# Mutating a nanobody against the periplasmic mercury ion-binding protein

The target is the periplasmic mercury ion-binding protein from Pseudomonadota.

Target sequence: MHRPARIIAVSAALLASSVALAGERTVTLAVDKMTCASCPYIVKQALTRVSGVKRADVSFEEKSATVTFDDAATSVAGLTKATADVGFPSRVVER

Starting nanobody, numbered sequentially along its chain: EVQLVESGGGLVQPGRSLTLSCAASGFTVSDNNMGWYRQAPGKQRELVAAIVRKVTLYADSVKGRFTISRDNAKNSIYLQMNSLRPEDTALYYCARILFGEDEDYEVWGQGTQVTVSS

Structure prediction before any mutation:
Amino acid sequence: MHRPARIIAVSAALLASSVALAGERTVTLAVDKMTCASCPYIVKQALTRVSGVKRADVSFEEKSATVTFDDAATSVAGLTKATADVGFPSRVVER
Amino acid sequence: EVQLVESGGGLVQPGRSLTLSCAASGFTVSDNNMGWYRQAPGKQRELVAAIVRKVTLYADSVKGRFTISRDNAKNSIYLQMNSLRPEDTALYYCARILFGEDEDYEVWGQGTQVTVSS
């Protein structure tokens, strides 16, 4: 009497959200010092200049940036350096 | 008194070039983050180009066509605008950008109008 097999098929259908194939990652950064109207735009442009960054969504309200990037081309350290170089220290937060 | 005075706007045909100038007084341009913004009728003001610390930044819509530069001897910044398009029509503002732990104010000039039209 073996009935556990049906649960395994459901887990395969959820791969779409966890697919980080080809080295693509998405991280959320907490971004300090974002106190001006232009600040989110500056942070976004600093991040999108980094080779391998595919998308950067910056929230002034949450003081955060959600970045999708090719981790073969750059790293979290490269992203936080990019924001720090323009005056916005940042750190990874789990999301 | 901190002041920024923009100049160099005008009416030009598509594909032509203009250079905008921004003369600053009351502070030293080389010690500050500086930017160019624009506002078209019915739209929100947007950042076009900036010098932030040692990094130059550009809006995606102007990359490869616009260049921001600084002349410390004249205490001025410039925006070289090449290959102008009708969608570049706007009032262009120079700004001192203040951010981080101390202040969150931006200082603006009065603006110079750029109109790109046949």

Every structure and change in binding here comes from a computational model, and none is measured.

1. What happens when the starting nanobody takes I97→V and D104→I, both in CDR3? Predicted binding is about the same. The shorter V97 still rests against target I42. D104 only grazes target C36, whereas I104 lies against target K33, C36, C39 and F88 and makes a backbone hydrogen bond to T35. The contacts do not explain why these additions bring no gain. The starting sequence remains the working design.

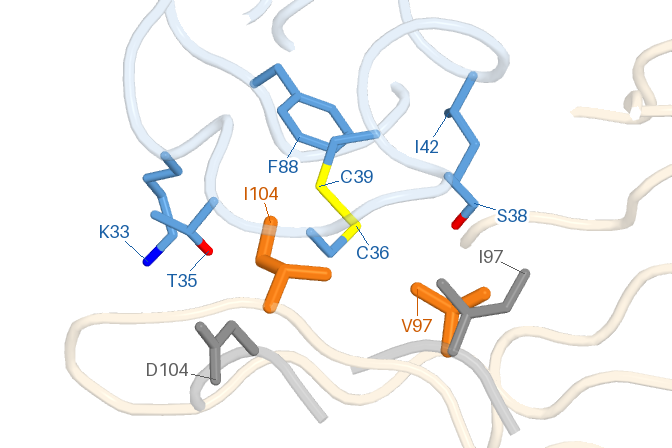
I97→V and D104→I near target C36, C39, I42 and F88, with old side chains gray, new ones orange and target residues blue. Dashes in these pictures mark polar contacts in a single prediction; the text counts only contacts that most of the models share.

2. How does a CDR3 mutant with F99→I and D102→P fare? It is a better predicted binder and becomes the working design. F99 touches target C39 and F88, while I99 keeps only F88, and neither residue at 102 holds a lasting contact. Isoleucine may fit more easily than a ring, or proline may stiffen the loop, but the two effects cannot be separated.

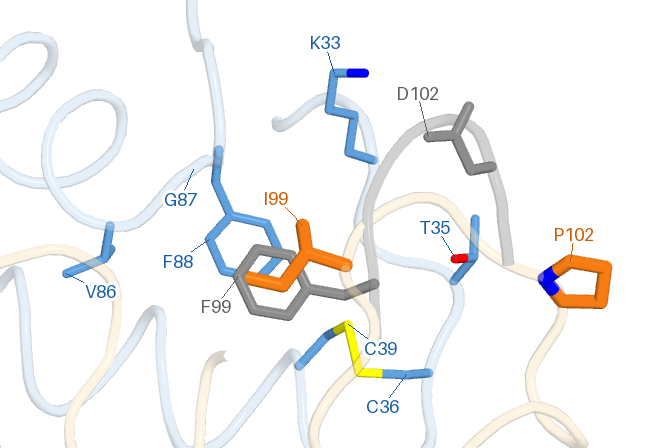
F99→I and D102→P, with target T35, C39 and F88 among the residues shown.

3. What does V55→R do in CDR2? It is predicted to impair binding greatly, so V55 stays. Valine sits against target R49 and V86. Arginine keeps the V86 contact and forms a salt bridge with target D85, but also brings its positive charge close to R49. That repulsion, along with the loss of a compact nonpolar side chain, probably outweighs the salt bridge.

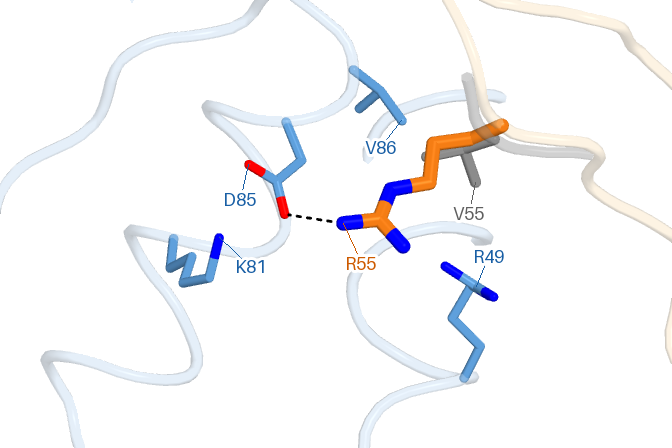
V55→R beside target R49, D85 and V86.

4. How does the calculation treat L98→V with E106→G in CDR3? It disfavors the pair, and neither is kept. E106 hydrogen-bonds to both the side chain and backbone of target S38, and glycine loses these bonds. Position 98 gives up a faint contact with target C36, and nanobody R53 leaves target V86. The lost hydrogen bonds are a plausible cause, though this mutant does not isolate them.

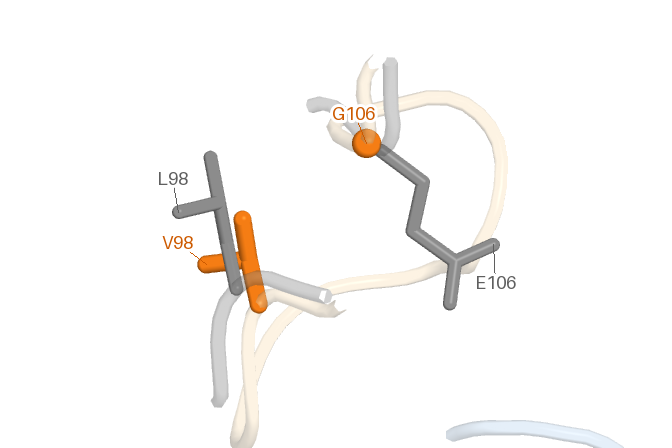
L98→V and E106→G, with the old binder superimposed on the new pose and no target residue close enough to draw.

5. Does T56→E in CDR2 make a difference? The score is essentially level, and the working design keeps T56. Threonine only brushes target R49. Glutamate could in principle pair with that arginine, but it forms no stable contact with the target. An opposite charge nearby does not guarantee a salt bridge.

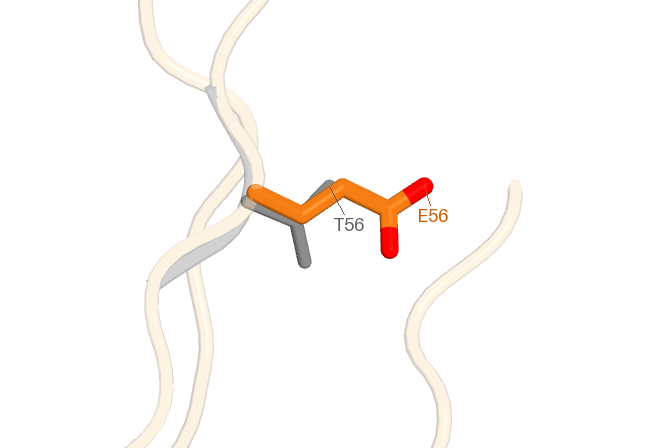
T56→E, with no target residue near enough to show.

6. What follows from L57→E, one position along? The mutant is a far poorer predicted binder and is set aside. L57 lies against I42 and Q45 on a target helix, and with glutamate there the model cannot place the nanobody reliably. No new contacts can be read, but burying a charge where leucine covers a partly nonpolar surface is likely to be costly.

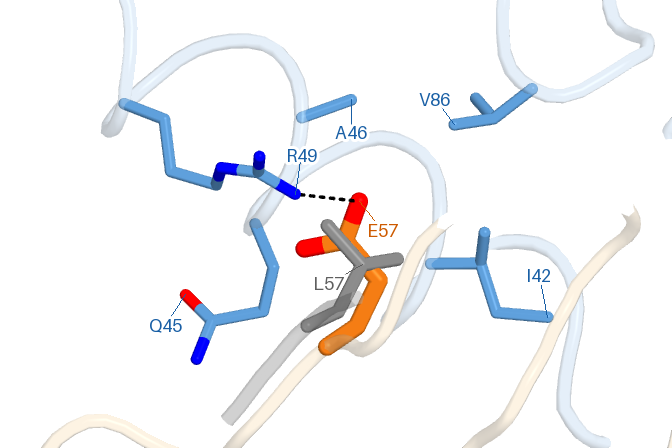
L57→E with target I42, Q45, A46, R49 and V86.

7. Where do I97→D and L98→I in CDR3 leave the design? They leave it inferior by the score, and both are dropped. D97 still touches target I42 and adds a hydrogen bond to target S38, while I98 skims target C36 as leucine does. The framework gains contacts with target Y41 and Q45, but nanobody Y37 loses its bond to S38 and nanobody V55 leaves target R49. The new bond may merely replace an old one while putting a charge beside nonpolar I42.

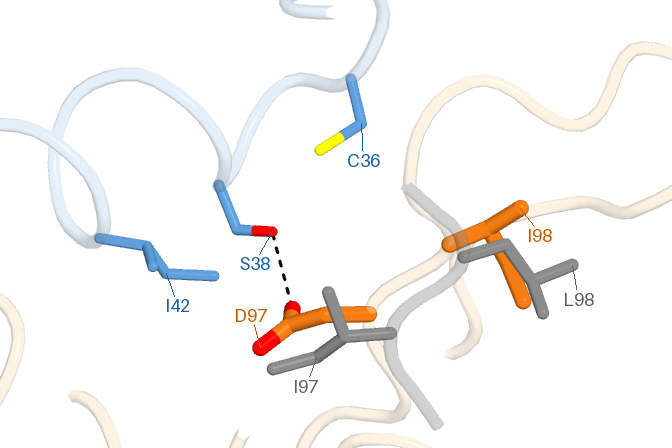
I97→D and L98→I near target C36, S38 and I42.

8. What is the effect of L57→F in CDR2 with P102→A in CDR3? Together they are predicted to impair binding and are not carried forward. F57 keeps leucine's contacts with target I42 and Q45 and also reaches A46, R49 and V86. A102 lightly meets target T35, where proline has no regular contact. The wider contacts do not account for the result. The ring may fit awkwardly, or the loop may miss its proline.

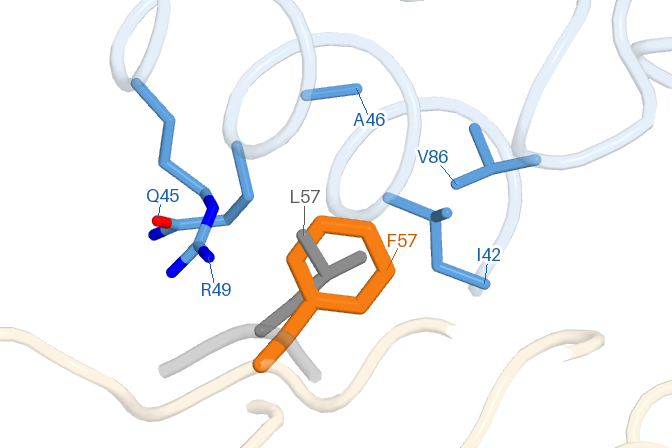
L57→F among target I42, Q45, A46, R49 and V86.

9. How do two CDR3 tyrosines, I99→Y and E103→Y, compare with the working design? The calculation disfavors them, so the design is unchanged. I99 touches only target F88, while Y99 adds C36, C39 and I42 and hydrogen-bonds to the backbone of target V86. Position 103 loses a slight touch on target T35. Taken with mutant 2, this suggests that 99 suits an aliphatic side chain more than a ring, although both comparisons include a second mutation.

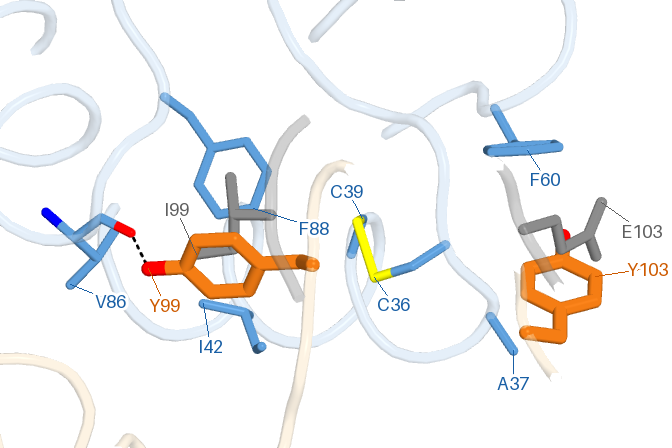
I99→Y and E103→Y, with target residues including C36, C39, I42, V86 and F88.

10. What comes of R53→N in CDR2? Predicted binding hardly moves, and R53 is retained. Arginine leans on target V86, whereas asparagine hydrogen-bonds to the backbone of target D85. One modest interaction appears to substitute for another, and the positive charge seems dispensable here.

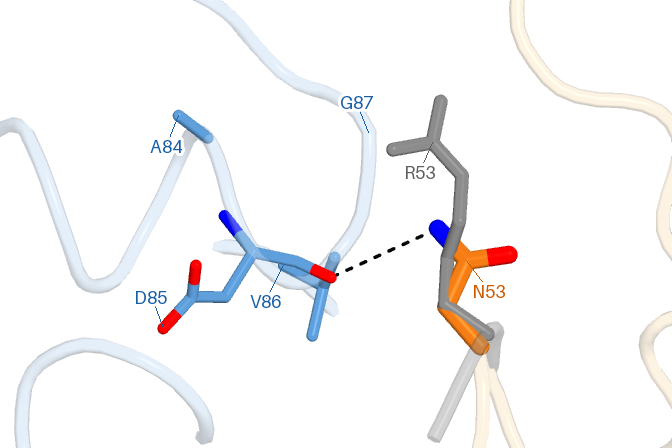
R53→N beside target A84, D85, V86 and G87.

11. How does CDR3 respond to I97→Q and E103→V? The result is a poorer predicted binder, which is discarded. The firm contact of I97 with target I42 gives way to glancing ones with I42 and F88, and position 103 no longer grazes target T35. Nanobody L47 gains target Q45, but nanobody Y37 and R53 lose their holds on target S38 and V86, respectively. As in mutant 7, a polar residue at 97 accompanies the loss of the Y37 bond, hinting that this position should be nonpolar.

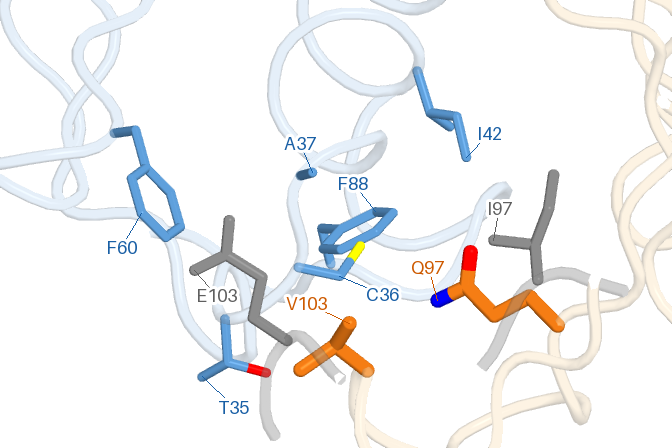
I97→Q and E103→V, with target T35, I42 and F88 among their neighbors.

12. What about E101→A with E106→D, again in CDR3? This mutant is inferior by the score and is not adopted. A101 preserves the hydrogen bond to target T35, which comes from the nanobody backbone and needs no particular side chain. D106 has glutamate's charge but is one carbon shorter, and it only just reaches target S38, without the hydrogen bonds. In this pose, reach at 106 probably matters.

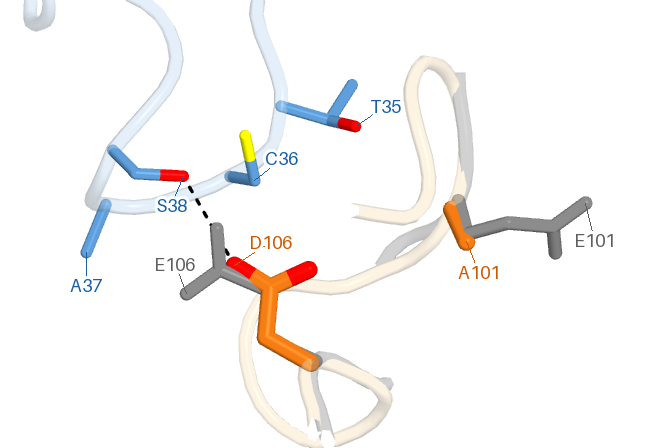
E101→A and E106→D near target T35, C36, A37 and S38.

13. What does G100→E in CDR3 bring? It is predicted to improve binding and joins the working design. Glycine brushes target K33 and T35, while glutamate has no persistent contact. Elsewhere, nanobody L47 and T56 gain backbone hydrogen bonds to target Q45 and R49, respectively, and nanobody L57 reaches target A46. Nanobody E106 loses its bonds to target S38. The mutation seems to act indirectly, perhaps reshaping the loop so that the framework and CDR2 settle against the target helix.

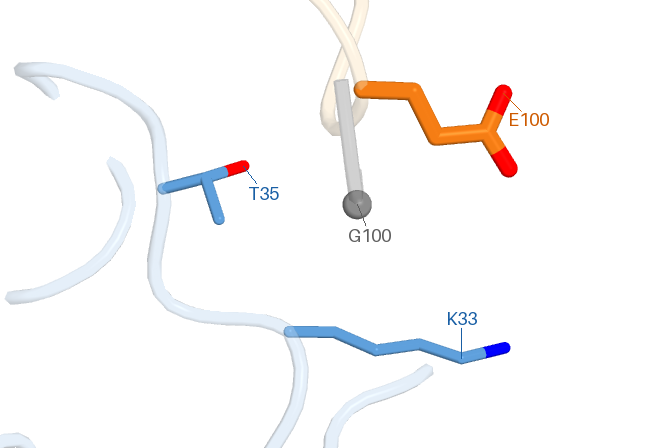
G100→E with target K33 and T35.

14. How does V52→A in CDR2 turn out? It is strongly disfavored by the calculation, and V52 stays. Valine spans target I42 and V86, and with alanine the model finds no dependable binding arrangement. Removing two methyl groups probably leaves a gap between these nonpolar target residues.

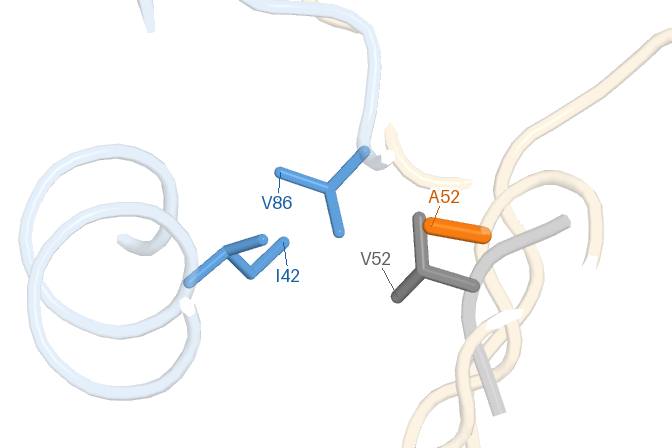
V52→A beside target I42 and V86.

15. What happens with R53→F and L57→D together in CDR2? The mutant is far inferior by the score and is dropped. In the working design, R53 touches target V86 and hydrogen-bonds to the backbone of target A84, while L57 covers target I42, Q45, A46 and V86. The mutant's placement is too uncertain to assign contacts. Mutant 6 makes the acid at 57 the likelier cause, though F53 may contribute.

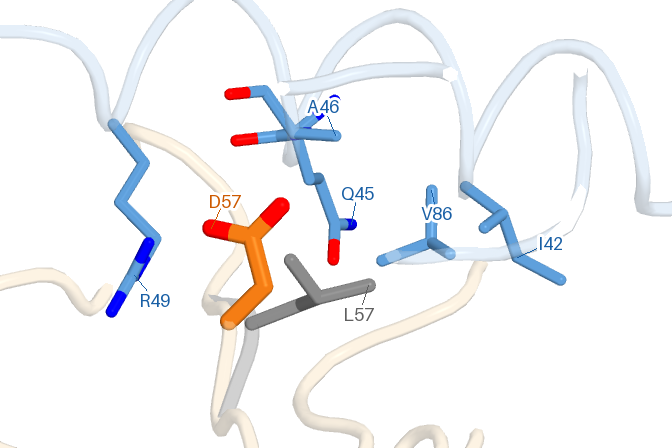
L57→D, overlaid on the earlier design's pose, with target I42, Q45, A46, R49 and V86.

16. How do L98→F and E106→G in CDR3 fare? The calculation favors them, and both enter the working design. F98 lightly touches target C36, where L98 now has no regular contact, and framework E46 comes to rest against target Y41. Neither residue at 106 engages the target. Unlike in mutant 4, E106 has no bonds to target S38 left to lose, which may be why glycine is now acceptable. Which mutation supplies the gain is unresolved.

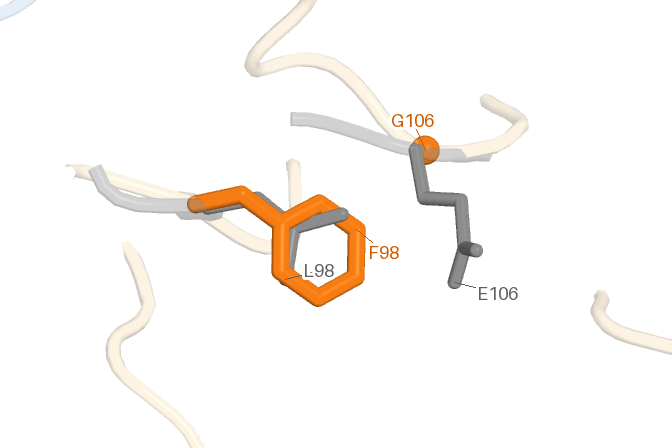
L98→F and E106→G, with no target residue close enough to appear.

17. Does D31→T in CDR1 with Y105→E in CDR3 shift the prediction? It stays about level, and the working design is unchanged. Position 31 has no settled target contact with either residue. Y105 lies against target A37 and glutamate gives this up, which suggests that the contact contributes little.

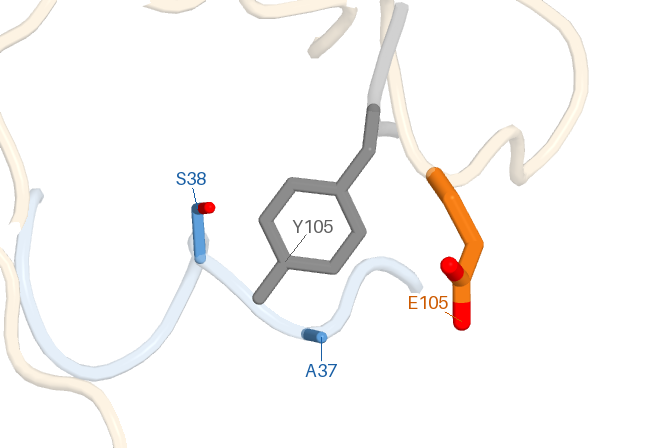
Y105→E near target A37 and S38.

18. What results from L57→F and Y58→F in CDR2? The pair makes a much poorer predicted binder and is not kept. L57 fits against target I42, Q45, A46 and V86, and the backbone of nanobody Y58 hydrogen-bonds to Q45, but the mutant yields no trustworthy pose. F58 could in principle keep a backbone bond, and F57 also appears in the disfavored mutant 8. Suspicion therefore falls on the ring at 57, although it is not tested alone.

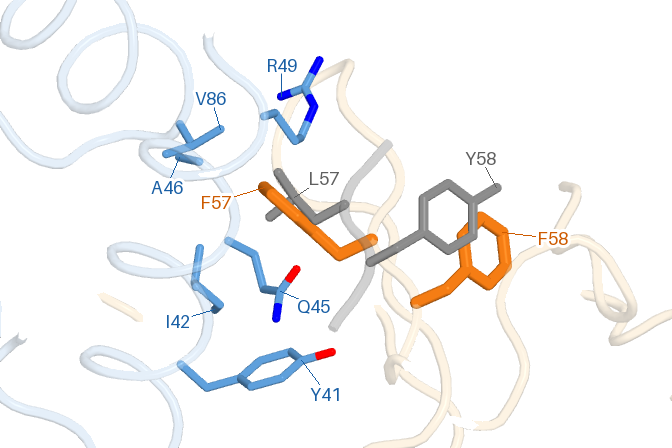
L57→F and Y58→F, with target residues including Y41, I42, Q45 and V86.

19. What does V52→I do in CDR2? It leaves predicted binding much as it is, so V52 remains. Isoleucine touches the same target residues as valine, I42 and V86. Set beside the alanine mutant, this suggests that the site needs at least valine's bulk and tolerates an extra carbon without benefiting from it.

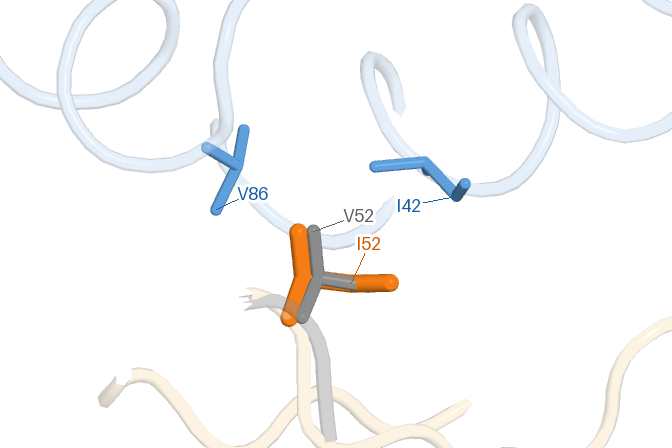
V52→I beside target I42 and V86.

The best design overall is mutant 16, which carries L98→F, F99→I, G100→E, D102→P and E106→G. It is a far better predicted binder than the start, and its interface is modelled with confidence.

Final sequence: EVQLVESGGGLVQPGRSLTLSCAASGFTVSDNNMGWYRQAPGKQRELVAAIVRKVTLYADSVKGRFTISRDNAKNSIYLQMNSLRPEDTALYYCARIFIEEPEDYGVWGQGTQVTVSS

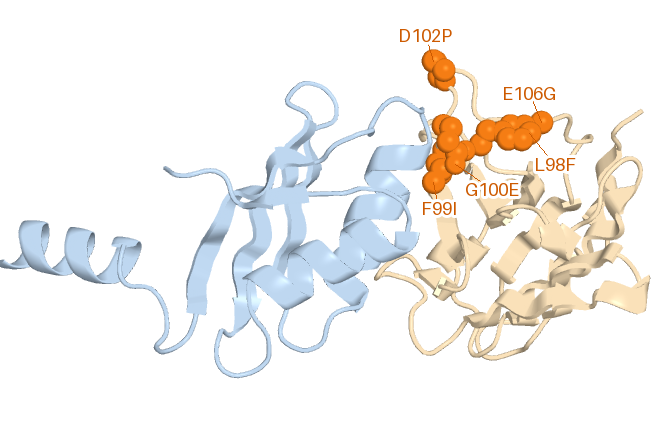
The whole final complex, with the target pale blue, the nanobody pale orange and the side chains that differ from the start as orange spheres.

Against this target, the predictions chiefly favor aliphatic CDR2 side chains covering the surface around target I42, A46 and V86. On the nanobody, that means valine or isoleucine at 52, valine at 55 and leucine at 57, while 53 accepts arginine or asparagine. Hydrogen bonds surround this core in the final model. Nanobody Y37 bonds to target S38, nanobody D60 and K63 bond to target T48, and the nanobody backbone bonds to target Y41, Q45 and R49.

In CDR3, the predictions favor isoleucine or valine at 97 and isoleucine at 99 against target F88, though this evidence comes from paired mutations. All the retained changes lie in this loop, and F98, E100, P102 and G106 touch the target little or not at all, so loop shape may matter more than added contact. Glutamate at 106 seems useful only in poses where it reaches target S38.

The predictions argue against shrinking nanobody position 52 to alanine, placing arginine at 55 beside target R49, or putting an acid at 57. With less certainty, they also disfavor rings at 57 and 99 and polar residues at 97, even where these add contacts.